Engineer: How does a binder grip a surface where greasy side chains, exposed backbone and charges of both signs lie side by side? That is the problem posed by the strands and loops of this site on a DUF6188 family protein from Variovorax.

The target sequence is: MVSVPTEPVSQVVFVHDYFQVVFHGDCFSFYGPVEVRNDDRELTQGRPGFCDALVELIGERATSVVVGDDGELTIAFSSGAGLRARPGPPDVGPEAWLFNGPSRQIVGSACC

The starting design, an 82-residue minibinder, is: SNAFAEKIGSDPSGGIDVILFANLGEDEKGERVMYMSLIVVSRDVPSEEARRMAEEAVEIARRIARERGAEPKIRVRFPPVV

Structure prediction before any mutation:
Amino acid sequence: MVSVPTEPVSQVVFVHDYFQVVFHGDCFSFYGPVEVRNDDRELTQGRPGFCDALVELIGERATSVVVGDDGELTIAFSSGAGLRARPGPPDVGPEAWLFNGPSRQIVGSACC
Amino acid sequence: SNAFAEKIGSDPSGGIDVILFANLGEDEKGERVMYMSLIVVSRDVPSEEARRMAEEAVEIARRIARERGAEPKIRVRFPPVV
Repeated sequence: MVSVPTEPVSQVVFVHDYFQVVFHGDCFSFYGPVEVRNDDRELTQGRPGFCDALVELIGERATSVVVGDDGELTIAFSSGAGLRARPGPPDVGPEAWLFNGPSRQIVGSACC
Repeated sequence: SNAFAEKIGSDPSGGIDVILFANLGEDEKGERVMYMSLIVVSRDVPSEEARRMAEEAVEIARRIARERGAEPKIRVRFPPVV
């Protein structure tokens, strides 16, 4: 089970081929397809405005974190914004997301 | 299940874990392939120890794939700070 972070988003980190949303000491890593939603729009990674929408999350608090049966991760934020991460094709990579939480909690996107 | 994740390396004193994500599938020729990503998780700056643990984890991943009769396709991901 993924713990809902209690601190606001402190960083958005862009790495060579993935990105992270960091809540102080808790971190979500996103390796697969991600959509960010604000207001009435859903922005897919690679589309104009996606990175701006991620940066706008800095300072926001997560209000829920839901993991679906298919491994889809949904994070809702206090502003009404949201992130949705889905498992990608296996040949792209089996990982979609990873959560590293308090007390070395580690939860991954794979369904078992 | 064709998909799984497993912690296959841990060094609590160094704050390092290695997580295997795997999905059993087939390549374009229909041969069995295990797509594998090894994620090195570190709360501190990546170290020589993290690199060594990743190398060991690659060997573990190869054995897992062979035991399933699959060709391993392995990728390693390191923390953002080096």

Analyst: It has to cover nonpolar surface while finding partners for the polar groups it buries. All structures and binding outcomes here are computational estimates, and none has been measured.

Engineer: The first trial is R77A. On the binder's fourth strand, Arg77 forms salt bridges with target Asp17 and Glu95 and rests against Tyr31. What happens?

Analyst: A large predicted loss, with no reliable bound arrangement. Alanine has neither the charge nor the reach to engage those acids, which suggests that arginine is an anchor.

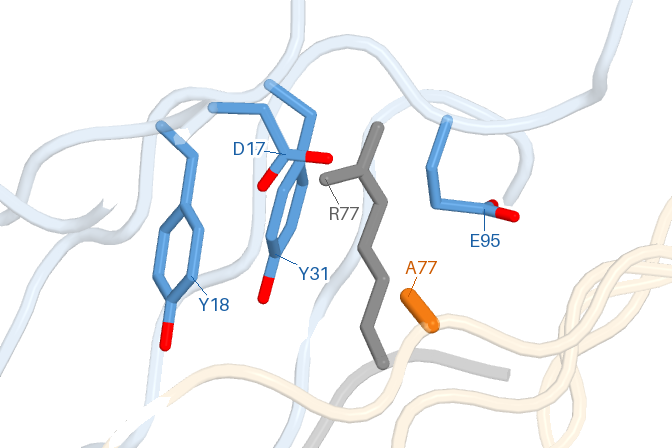
R77A is shown near target Asp17, Tyr31 and Glu95, with the old side chain gray, the new one orange and target residues blue. In every panel, a dashed line is a polar contact in that particular model; a bond that most other predictions lack is treated as absent in the text.

Engineer: Suppose that arginine changes through R77I, alongside A3G and K7Q on the first strand. Binder Ala3 has no steady contact, and Lys7 sits near the like charge of target Arg104.

Analyst: This ranks far worse than the start, and its placement is uncertain. Losing the salt bridges again is a plausible cause, though the other mutations may contribute.

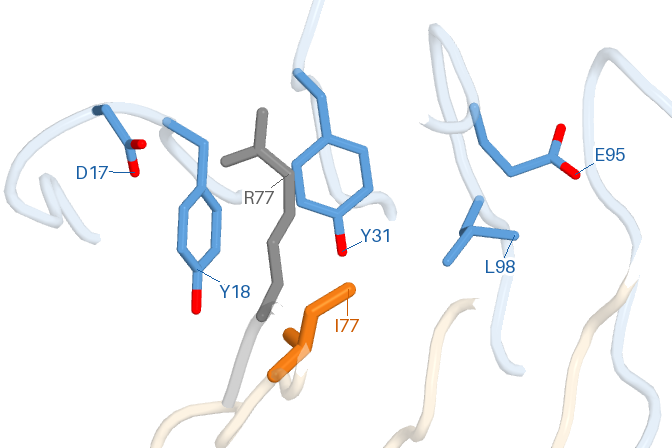
R77I is shown with target Asp17, Tyr18, Tyr31, Glu95 and Leu98.

Engineer: What about A5K, F21D and P80F? Binder Ala5 grazes target Ala110. Phe21, on the binder's second strand, lies against target Pro94, Glu95, Leu98 and Gly108 through Ala110. Binder Pro80 meets target Val13, Val15 and Gln20.

Analyst: The combination is predicted to be severely damaging, and no dependable complex emerges. Burying aspartate beside target Glu95 could be costly, but this trial cannot apportion blame.

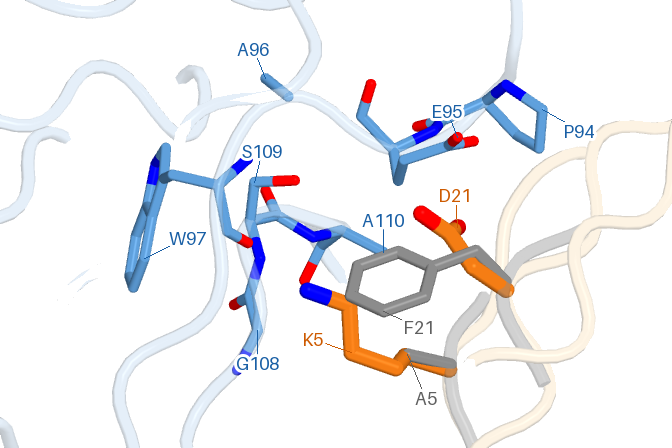
F21D and A5K are laid onto the earlier design's pose, near target Pro94 through Trp97 and Gly108 through Ala110.

Engineer: And P80M alone, replacing that fourth-strand proline beside the target's valines?

Analyst: It is predicted to be tolerated, ranking about level, so the start remains the incumbent. Binder Met80 makes a backbone hydrogen bond to target Tyr18 while binder Phe78 loses its own, so the changes may roughly cancel.

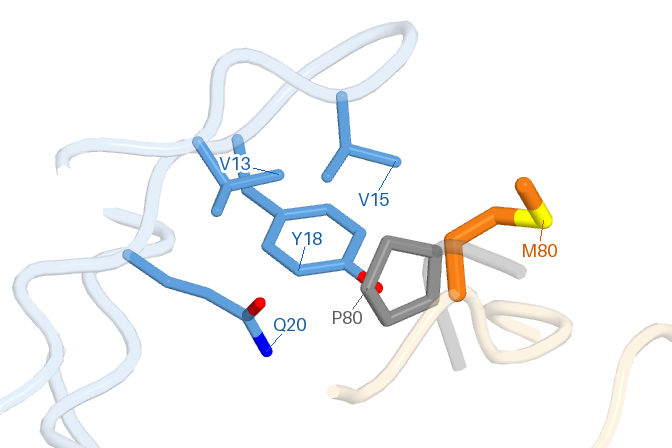
P80M is shown with target Val13, Val15, Tyr18 and Gln20.

Engineer: Next come A5V and S10G on the first strand. Binder Ala5 only brushes target Ala110, while Ser10 hydrogen-bonds to target Arg104.

Analyst: A large predicted gain makes this the incumbent. Binder Val5 covers target Gly108, Ser109 and Ala110, while Gly10 has no steady partner. Binder Phe21 also reaches target Trp97, and binder Asn23 bonds to the backbone of target Cys111. Valine plausibly fills space beside those small target residues, although neither mutation is tested alone.

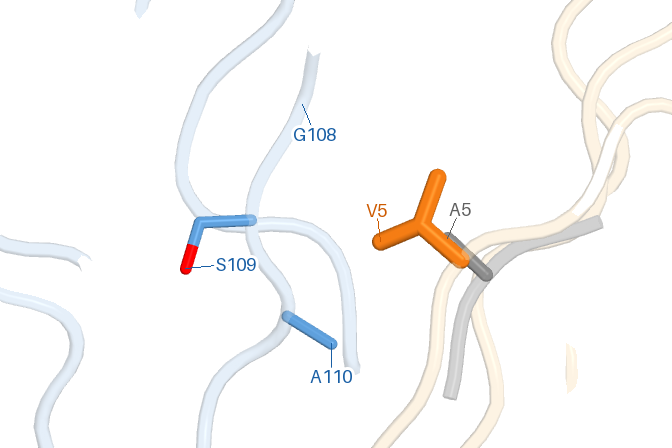
A5V is shown with target Gly108, Ser109 and Ala110.

Engineer: With both carried forward, what does N23S do to that second-strand asparagine and its bond to target Cys111?

Analyst: The design ranks worse. Binder Ser23 keeps the bond and touches target Pro90, so local contacts don't explain the result. Elsewhere, binder Ile39 and Val41 lose their packing against target Leu98 and Asn100, respectively, which may matter.

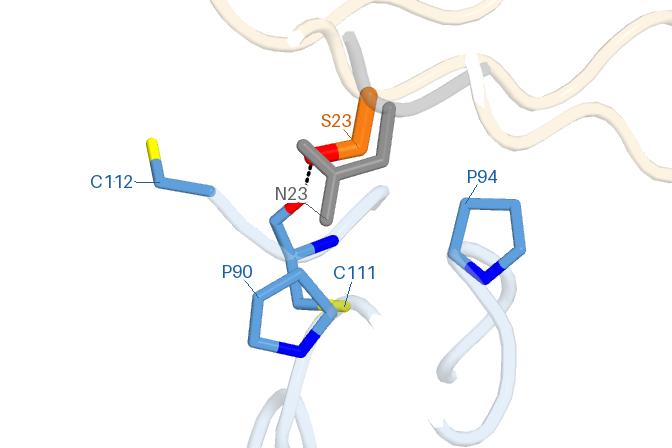
N23S is shown with target Pro90, Pro94, Cys111 and Cys112.

Engineer: Consider V5L, F21M and V82M. Binder Val5 and Phe21 share target Gly108 through Ala110, with the ring also reaching Pro94, Glu95, Trp97 and Leu98. Binder Val82, in a loop, has no lasting contact.

Analyst: That variant badly underperforms in silico. Binder Leu5 retains only target Gly108, Met21 misses target Trp97, Leu98 and Ser109, and Met82 stays unengaged. The patch seems to need a particular shape as well as hydrophobicity, though the effects are entangled.

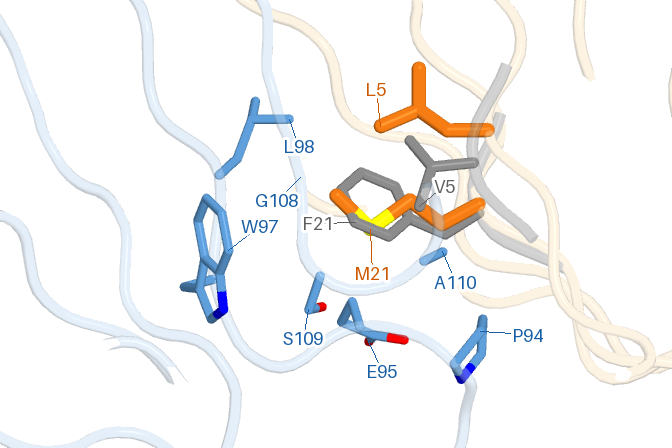
F21M and V5L are shown with target Pro94, Glu95, Trp97, Leu98 and Gly108 through Ala110.

Engineer: What if F21E alone replaces the ring in that patch?

Analyst: It ranks far worse, with no trustworthy pose. Glutamate probably sacrifices nonpolar packing while bringing a negative charge close to target Glu95.

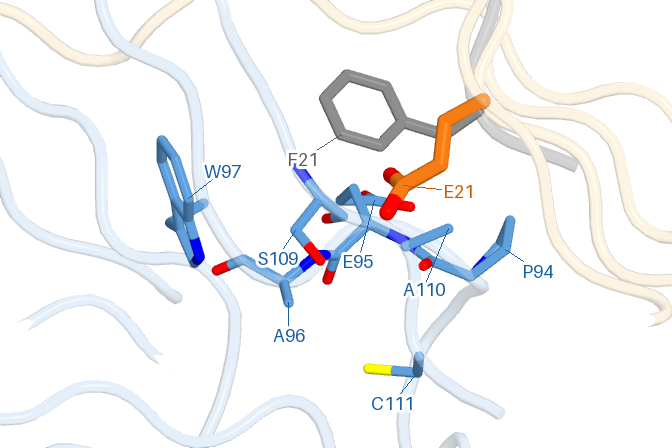
F21E is laid onto the earlier design's pose, near target Pro94 through Trp97 and Ser109 through Cys111.

Engineer: How about N23D, changing the amide that bonds to the backbone of target Cys111?

Analyst: A predicted loss. Binder Asp23 touches target Pro90 but lacks the hydrogen bond, and binder Phe21 loses target Trp97. Aspartate is similar in size, so its charge or its side chain's inability to donate a hydrogen bond may be responsible.

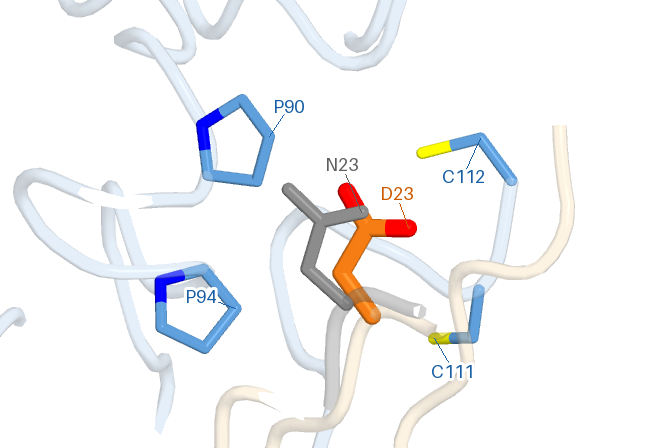
N23D is shown with target Pro90, Pro94, Cys111 and Cys112.

Engineer: P79Q changes a fourth-strand proline with no consistent target contact. How does it fare?

Analyst: It outperforms the incumbent in silico and replaces it. Binder Gln79 lies against target Tyr18 and hydrogen-bonds to Ser29 and Tyr31. Its amide appears to suit these hydroxyl-bearing residues, to which proline's side chain offers no hydrogen bonds.

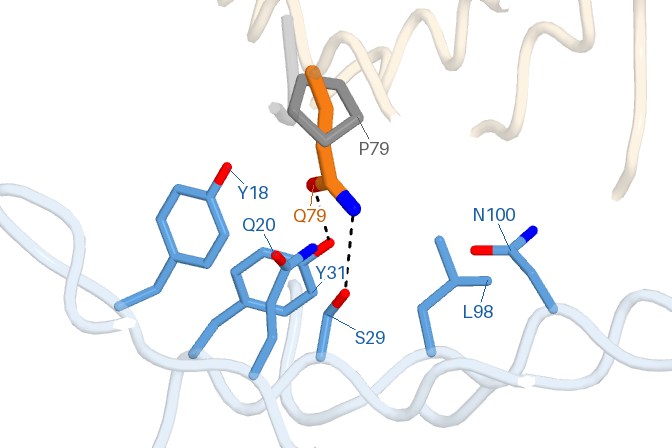
P79Q is shown with target residues including Tyr18, Ser29 and Tyr31.

Engineer: From there, take V41A and R75K. Binder Val41, on the third strand, skims target Leu98 and Asn100. Binder Arg75, on the fourth, leans on target Val92 and bonds to its backbone.

Analyst: The pair ranks worse. Binder Ala41 has no steady contact, and Lys75 trades the target Val92 interactions for a salt bridge with Glu95. Either loss could outweigh the new charge pair.

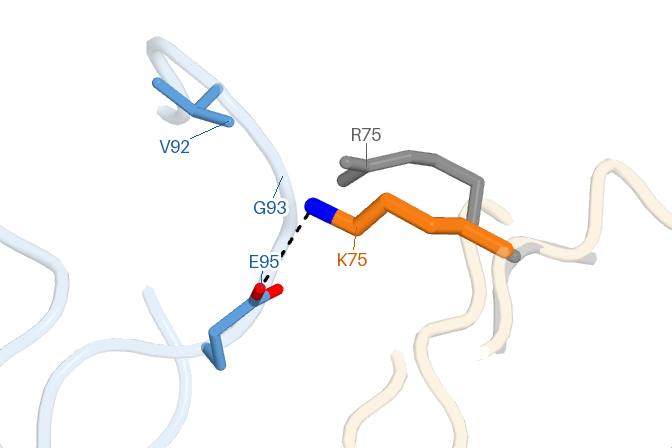
R75K is shown with target Val92, Gly93 and Glu95.

Engineer: And F21L? The binder's ring still spans the patch from target Pro94 to Ala110.

Analyst: The predicted loss is large, and no convincing docking remains. Since leucine is also hydrophobic, this isolated mutation suggests that the ring's size and flat shape matter.

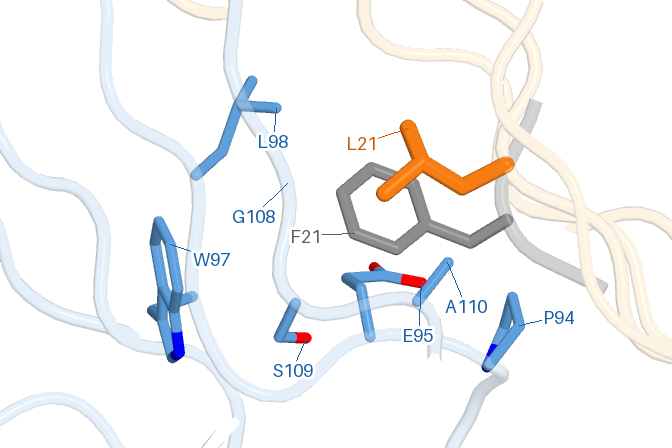
F21L is shown with target Pro94, Glu95, Trp97, Leu98 and Gly108 through Ala110.

Engineer: F21W changes the same ring, together with Q79R, which replaces the glutamine contacting target Tyr18, Ser29 and Tyr31. What follows?

Analyst: They rank far worse, and the pose shifts. Binder Trp21 hydrogen-bonds to target Ser109 but leaves Trp97, Gly108 and Ala110. Binder Arg79 pairs with target Asp17 but lacks glutamine's hydrogen bonds, and the binder's own Asp17 loses its bridge to target Arg104. The larger ring may displace the binder, though arginine could too.

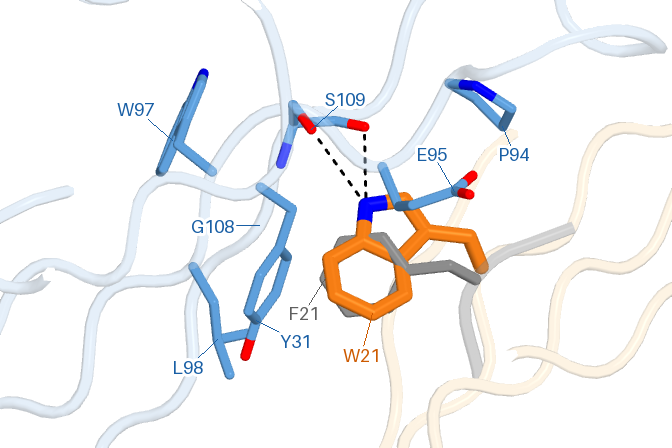
F21W is shown with target residues including Tyr31, Pro94, Trp97 and Ser109.

Engineer: Now N23S, G25R and V41L. Binder Asn23 bonds to target Cys111 and touches Cys112. Binder Gly25, on the same strand, has no steady partner, and Val41 just reaches target Leu98 and Asn100.

Analyst: The set is predicted to be advantageous and becomes the incumbent. Binder Ser23 keeps the backbone bond, Arg25 meets target Pro90 and bonds to the backbone of Cys112, and binder Leu41 settles against target Leu98. Because N23S alone ranks worse in an earlier background, the longer side chains probably supply the gain, but their shares are unknown.

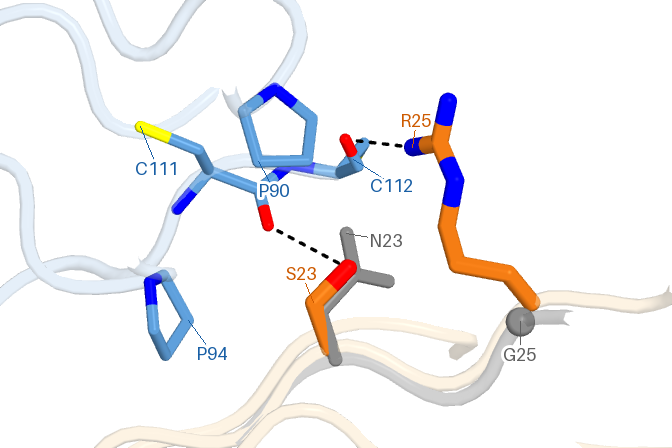
N23S and G25R are shown with target Pro90, Pro94, Cys111 and Cys112.

Engineer: What of A22E, Y35H and V81S? The old contacts are all glancing: second-strand Ala22 with target Pro94 and Ala110, third-strand Tyr35 with target Pro94, and loop residue Val81 with target Asn100.

Analyst: This underperforms in silico. Binder His35 sits against target Pro94, while Glu22 and Ser81 stay marginal. Binder Phe21 loses target Gly108, but the contacts give no clear explanation.

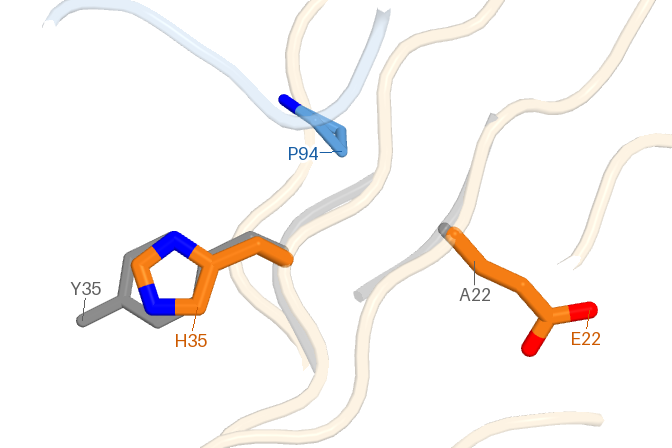
A22E and Y35H are shown with target Pro94.

Engineer: And I16L, D17Y and Q79M? On the binder's second strand, Ile16 grazes target Arg104, while Asp17 forms a salt bridge with it and touches target Ile106. Binder Gln79 still bonds to target Ser29 and Tyr31.

Analyst: A large predicted loss. Binder Leu16 has no steady contact, Tyr17 merely brushes target Asn100, and Met79 lies against target Tyr18 and Tyr31 without hydrogen bonds. Lost polar pairing at either site is a likely cause.

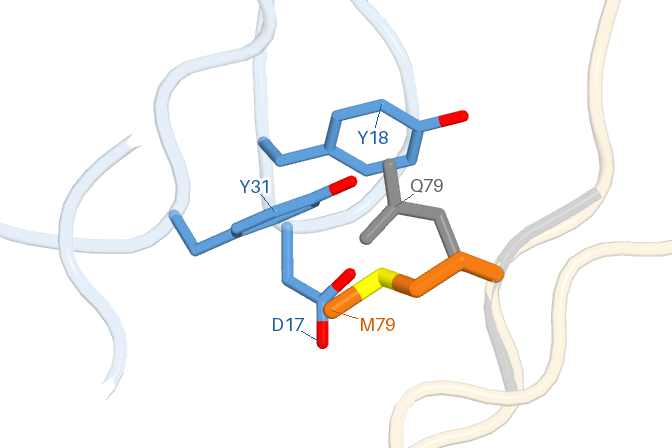
Q79M is shown with target Asp17, Tyr18 and Tyr31, with the old binder laid onto the new pose.

Engineer: Which design comes out best overall?

Analyst: The one carrying A5V, S10G, N23S, G25R, V41L and P79Q. It ranks far better than the start, and its interface is confidently predicted.

Its sequence is: SNAFVEKIGGDPSGGIDVILFASLREDEKGERVMYMSLIVLSRDVPSEEARRMAEEAVEIARRIARERGAEPKIRVRFQPVV

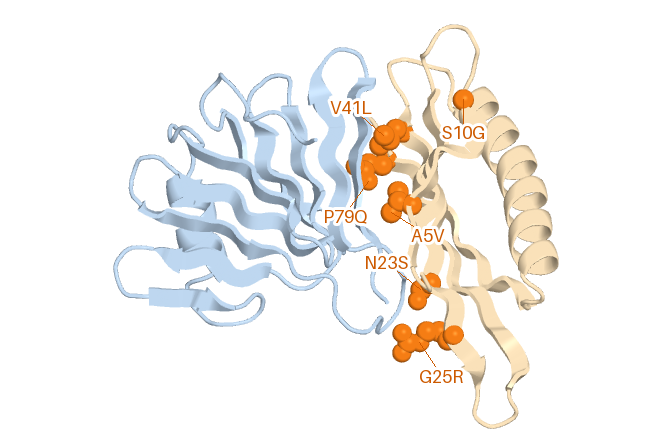
The whole final complex is shown with the target pale blue, the binder pale orange and side chains that differ from the start as orange spheres.

Engineer: So what does this target want from a binder?

Analyst: The predictions favor phenylalanine at binder position 21, against target Pro94, Trp97, Leu98 and Gly108 through Ala110, and arginine at 77, pairing with target Asp17 and Glu95. They also favor glutamine at 79 for hydrogen bonds to target Ser29 and Tyr31.

Combined mutations give less direct support for valine at 5 beside target Gly108 through Ala110, aspartate at 17 opposite target Arg104, leucine at 41 against target Leu98, and arginines at 25 and 75 reaching the target's loops.

The predictions argue against acids or aliphatic side chains at 21, probably against a larger ring there too, and against aspartate at 23 or a nonpolar residue at 77. A new salt bridge or hydrogen bond is no assurance of a predicted gain when existing contacts are given up for it.